The target was a CYTH domain-containing protein.

Target sequence: MTNTEIEKKFLVTSTEFLKQPHTQKKLLQGYLCSEPSRTVRIRTDGMSGYITIKGETHGITRKEYEYTIPLKDAEELIQMCNEKIVKTRHYIPMGKHTYEVDVFEDKNKGLIVAEIELESETENFIKPQWLGKEVSQDSRYYNSQLTKKPYCEWTEN

Starting nanobody, numbered sequentially rather than by an antibody scheme: QVQLQESGGGLVQAGGSLRLSCAASGRTRSNLAMGWFRQAPGKEREFVTAINRDGGSTNYADSVKGRFTISRDNAKNTAYLQMNSLKPEDTAVYYCAGRRRSWSDLELAPRYWGQGTQVTVSS

Predicted complex (target, then binder):
Amino acid sequence: MTNTEIEKKFLVTSTEFLKQPHTQKKLLQGYLCSEPSRTVRIRTDGMSGYITIKGETHGITRKEYEYTIPLKDAEELIQMCNEKIVKTRHYIPMGKHTYEVDVFEDKNKGLIVAEIELESETENFIKPQWLGKEVSQDSRYYNSQLTKKPYCEWTEN
Amino acid sequence: QVQLQESGGGLVQAGGSLRLSCAASGRTRSNLAMGWFRQAPGKEREFVTAINRDGGSTNYADSVKGRFTISRDNAKNTAYLQMNSLKPEDTAVYYCAGRRRSWSDLELAPRYWGQGTQVTVSS
């Protein structure tokens, strides 16, 4: 048995998810280490700070460790990061799952990405009309990689 | 598949105390982030508290701060909710919830749910 977190990641093709009643949080984050095999992320929602360590992605699975840290420490650690990510996370319930739909700002403005936690790679889930192409395997959409090459710098695809 | 089972609910007089347990079973070898929600009659389910995998971080709804304490025993894959200074407005079905990923999202995006246990606080 494994200690593996499983998620899928999708592009979002419209803002129709906003019409459903839901909760949202504004997130500020940066990376102390952004290597694909081991990332160290500092994040705050303005009320709490978090440190998150993620391992290498294998398919749609990735080991993750996350701890609360003092808000002041999170703010200071984020200032040590070269690049920062600012986004609003929308929590959109869909059946027994909840989509986490991130609307990015600043250098990543225009990017909207939905994530969903699954128990297995084959678990069924509701796919709403605003859900677009799956990008789980495309490392360009990882937040750690967006700090290195922001969406605004992508060539037209 | 992860299963969560609550226990310890019951009837208690206002000002009293009660301790709930939530045992996790199934594929739980890595500890889940765990927490408690409650639903009073005619109301929406609301967040009560959460604890991270190792027990080092906790979060509480304002309405229970100072009265409720979440803890865990990872050897038993069990989370506990100690409820002190109970009030009639604490009457609800209490649900255990869990999540493997980002425990910071447990409040808004729980993945696993227990069946619930009734807590009734009489005046």

All structures and effects on binding were computed rather than measured, with designs compared by a predicted score for the interface.

## Trial 1: W103F

The substitution W103F, in the binder's CDR3, scored above the starting sequence. Like tryptophan, phenylalanine packed against target Y50 and E66 and made a backbone hydrogen bond to E66. The smaller ring may have let CDR2 settle closer, since binder S57 and N59 gained contacts with target Y67 and T68, respectively. This variant became the parent sequence.

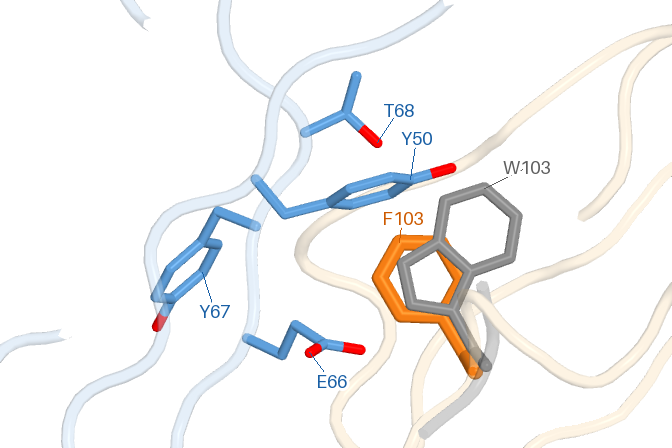
W103F is shown with the old side chain in gray, the new one in orange, and target Y50, E66, Y67 and T68 in blue. In every panel, a dashed line is a polar contact in that particular model; the discussion ignores those that don't recur across predictions.

## Trial 2: R53K and R100G

Combining R53K in CDR2 with R100G in CDR3 proved superior by the score, and both were carried forward. Binder residue 53 exchanged a hydrogen bond to the target E64 backbone for packing against N3. Glycine gave up arginine's contact with target E5 but kept the backbone hydrogen bond to E117, which requires no side chain. The trial did not separate the two contributions.

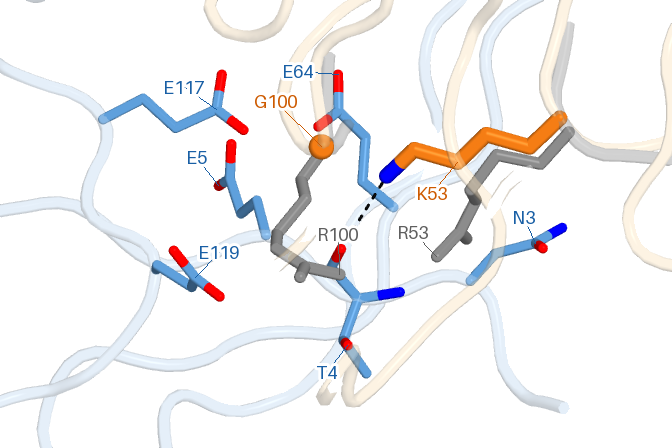
R53K and R100G are shown with target N3, E5, E64 and E117.

## Trial 3: A109L

A109L, in CDR3, scored far below the parent sequence and was discarded. Leucine met the same target residues as alanine, Y91, T98 and E100, but binder F103 lost its packing against target Y50, as did binder R111 against H97. The larger side chain probably displaced the loop from a site that fitted a methyl group.

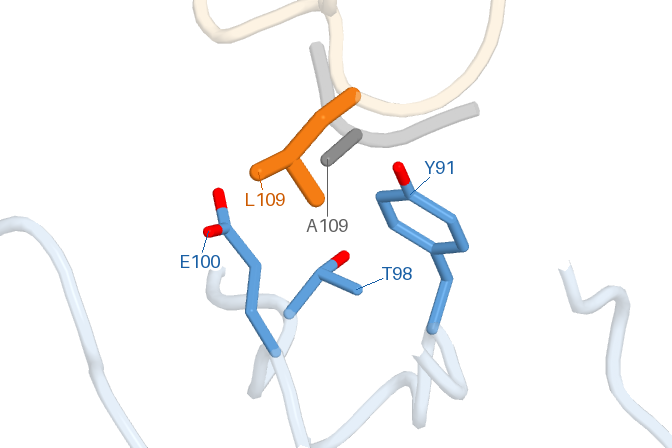
A109L is shown with target Y91, T98 and E100.

## Trial 4: T28Y and R101F

With T28Y in CDR1 and R101F in CDR3, the design scored about level with the parent sequence, which was retained. Threonine had only grazed target M1, whereas tyrosine rested against T4. Phenylalanine lost arginine's salt bridges to target E7, E100 and E115, but added packing against E5 and E64 and removed a positive charge near target R89. These gains and losses may have cancelled.

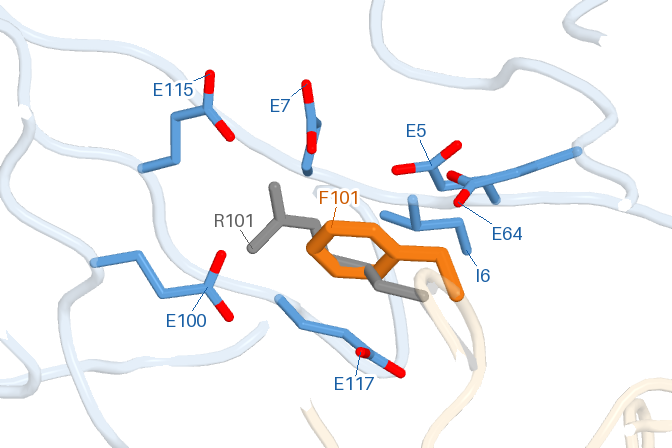
R101F is shown among target E5, E7, E64, E100, E115 and E117.

## Trial 5: R99W and Y112D

The CDR3 pair R99W and Y112D was far inferior by the score and was rejected. In the parent sequence, R99 formed salt bridges with target E100 and E117, and Y112 lay against target E119. The variant could not be placed reliably, so its contacts were unknown. Removing a positive charge and adding a negative one plausibly suited this acidic surface poorly.

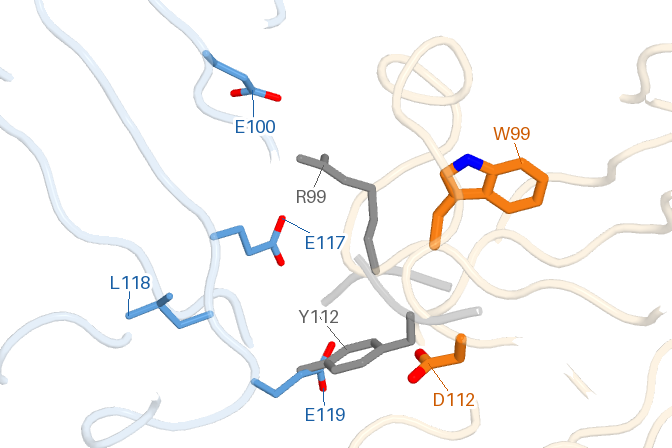
R99W and Y112D are shown with target E100, E117 and E119.

## Trial 6: S104A and L108I

Together, S104A and L108I in CDR3 scored below the parent sequence, and neither was kept. Alanine preserved the packing against target Y50 and the backbone hydrogen bond to E66, but lacked serine's hydroxyl bond to that glutamate. Isoleucine touched target T23, K25 and Y91, as leucine had, while binder A109 lost contact with target E100. Either the missing hydroxyl or the altered branching could have been responsible.

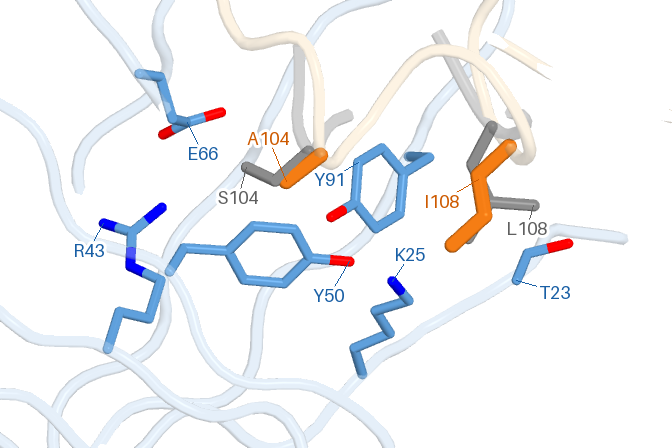
S104A and L108I are shown with target T23, K25, Y50, E66 and Y91.

## Trial 7: G100E and R101S

Introducing G100E and R101S into CDR3 gave a design inferior by the score, so the parent sequence stood. The new glutamate only brushed target T4, L118 and E119, and both positions lost their backbone hydrogen bonds to E117. Serine touched target E5 and hydrogen-bonded to E117 but could not replace arginine's salt bridges. A more negative loop was probably a poor partner for these clustered glutamates.

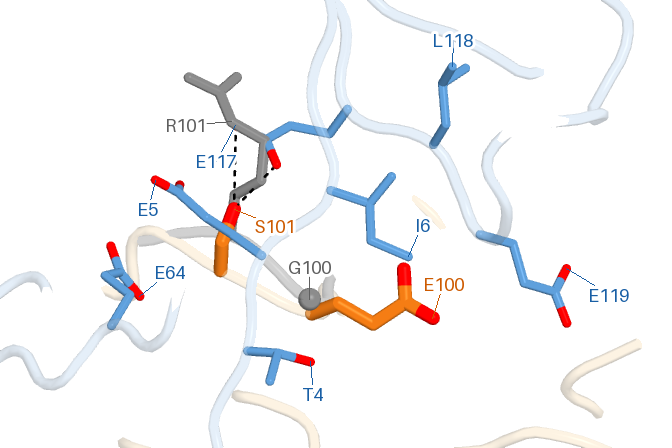
G100E and R101S are shown with target T4, E5, E117, L118 and E119.

## Trial 8: S57R and R101Q

The variant carrying S57R in CDR2 and R101Q in CDR3 scored far below the parent sequence and was set aside. S57 had fitted against target Y67 and T68, hydrogen-bonding to the T68 backbone, while R101 had paired with target E7, E100 and E115. No dependable arrangement of the new complex emerged, leaving crowding at position 57 and lost charge at 101 as conjectures.

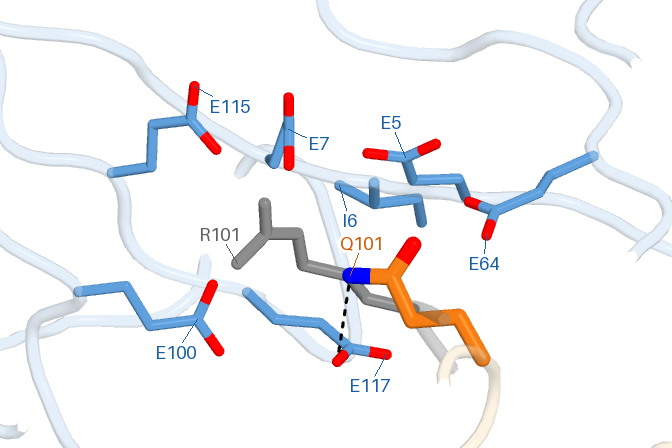
R101Q is shown with target E7, E100, E115 and E117.

## Trial 9: N52W

By the score, N52W in CDR2 was far inferior, and asparagine was retained. Tryptophan kept the hydrogen bond to the target E66 backbone and added packing against that residue. However, binder D54 and S57 both lost contacts with target Y67, suggesting that the bulky ring disturbed its neighbors in the loop.

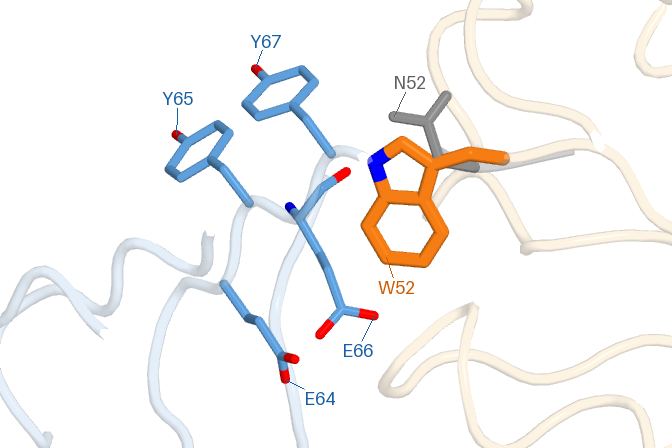
N52W is shown beside target E64, Y65, E66 and Y67.

## Trial 10: S104Y and Y112V

Pairing S104Y with Y112V in CDR3 scored below the parent sequence, and both were dropped. Tyrosine at 104 reached target L27 and hydrogen-bonded to D45, but gave up serine's side-chain bond to E66. Valine at 112 lost the packing against target E119 and found no lasting replacement. The new contacts apparently did not offset the losses, although neither substitution was tested alone.

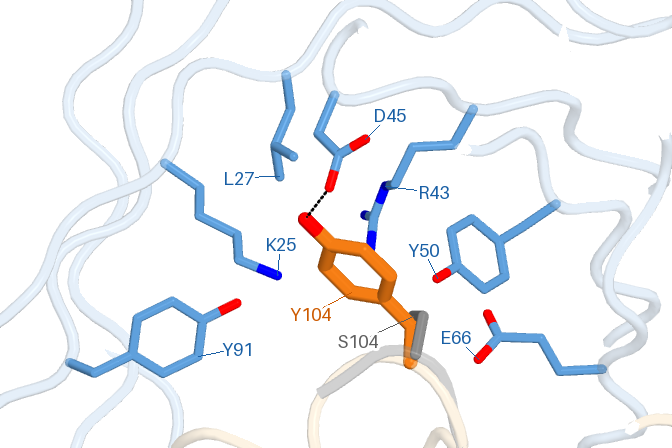
S104Y is shown with target L27, D45, Y50 and E66.

## Trial 11: S30R

S30R, in CDR1, scored above the parent sequence and was incorporated into it. Serine had touched target T4 and hydrogen-bonded to its backbone. Arginine instead lay against target I6 and formed a salt bridge with E117. Its advantage probably came from a side chain long enough to carry a positive charge to this acidic patch.

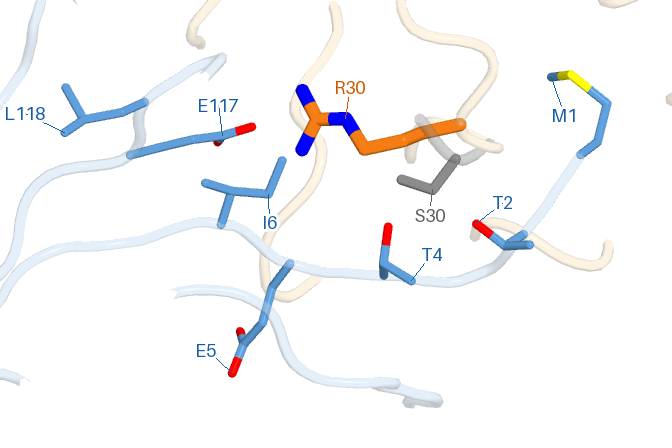
S30R is shown with target T4, I6 and E117.

## Trial 12: S104G

The CDR3 substitution S104G left the score essentially unchanged and was not adopted. Glycine lost the packing against target Y50 and the hydroxyl bond to E66, but kept the backbone bond. Meanwhile, binder S102 gained a hydrogen bond to target E66, and binder S57 and F103 gained contacts with T68. The serine side chain thus appeared dispensable, hinting that hydroxyl loss alone did not explain trial 6.

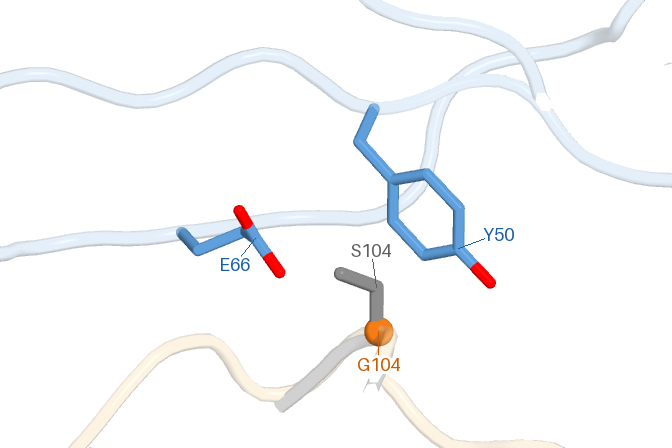
S104G is shown with target Y50 and E66.

## Trial 13: S104R

At the same position, S104R was far inferior by the score and was rejected. Arginine replaced serine's hydrogen bonds to target E66 with a salt bridge, but lay close to target R41, R43 and R89. Binder R30 also lost its contacts with target I6 and E117. Repulsion within the basic patch probably outweighed the new ion pair.

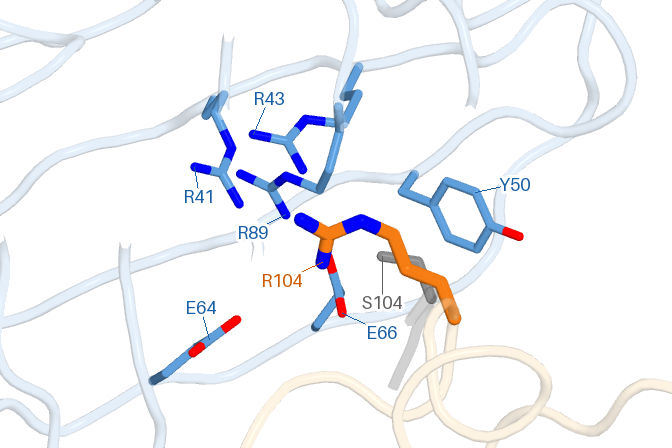
S104R is shown with target R41, R43, Y50, E66 and R89.

## Trial 14: G100R

Restoring the original CDR3 residue with G100R scored far below the parent sequence, so glycine stayed. The backbone hydrogen bond to target E117 persisted, but arginine added no contact of its own. Binder R30 lost target I6 and E117, and binder N31 lost its backbone pairing with T2. Glycine may therefore have left room for CDR1, though this could not settle trial 2, which preceded S30R.

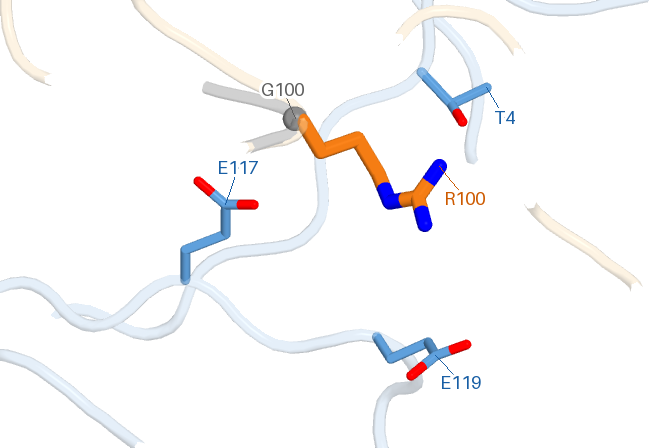
G100R is shown with target T4, E117 and E119.

## Trial 15: R111P

R111P, in CDR3, proved far inferior by the score and was discarded. Arginine had packed against target H97 and E117, hydrogen-bonded to H97 and formed a salt bridge with E123. Proline made only glancing contact with target K96 and E117. The loss of reach and charge was a likely cause, perhaps compounded by proline's constraint on the backbone.

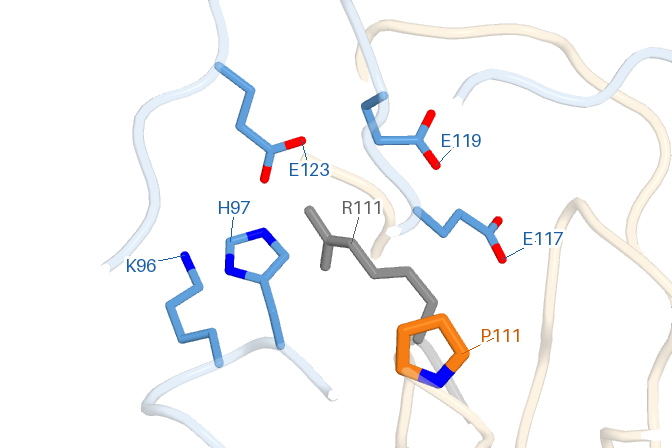
R111P is shown with target K96, H97, E117 and E123.

## Trial 16: R30H

With R30H in CDR1, the design scored below the parent sequence, and arginine was kept. Histidine lost the packing against target I6 and the salt bridge to E117, and formed no persistent contact. Being shorter and mostly uncharged, it presumably lacked both properties that had suited arginine to this site.

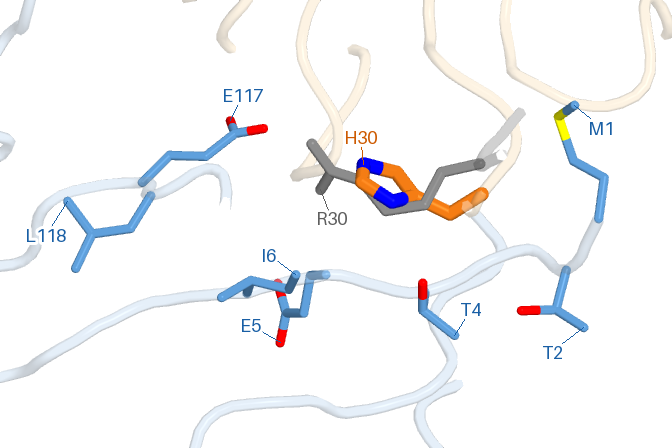
R30H is shown with target T4, I6 and E117.

## What the predictions favored

The best design carried S30R, R53K, R100G and W103F, and its confidently predicted interface scored far above that of the starting nanobody.

Final sequence: QVQLQESGGGLVQAGGSLRLSCAASGRTRRNLAMGWFRQAPGKEREFVTAINKDGGSTNYADSVKGRFTISRDNAKNTAYLQMNSLKPEDTAVYYCAGRGRSFSDLELAPRYWGQGTQVTVSS

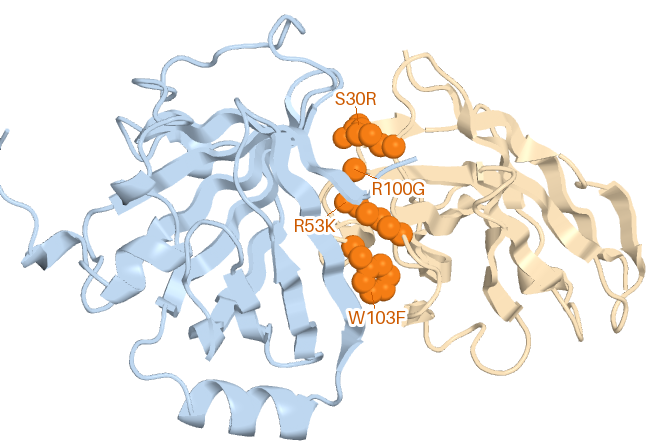
The final complex is shown with the target in pale blue, the binder in pale orange, and the side chains changed from the start as orange spheres.

The predictions favored long, positive side chains facing the target's glutamates: binder R30 with E117, K53 with E64, R99 with E100, R101 with E7, E100 and E115, and R111 with E123. Single substitutions supported this at positions 30 and 111, whereas 101 tolerated phenylalanine alongside T28Y. Charge had to match locally, since the target's R89 paired with binder D105 and arginine at 104 was strongly disfavored.

Elsewhere, the predictions favored modest size: phenylalanine over tryptophan at binder position 103 against target Y50, and glycine at 100, serine or glycine at 104, alanine at 109 and asparagine at 52. Binder L108 and Y112 supplied further packing, although each was changed only in pairs. For predicted binding, the changes to avoid were bulk at 52, 100 or 109, positive charge at 104, loss of arginine at 30 or 111 and, less certainly, new acidic residues facing the target's glutamates.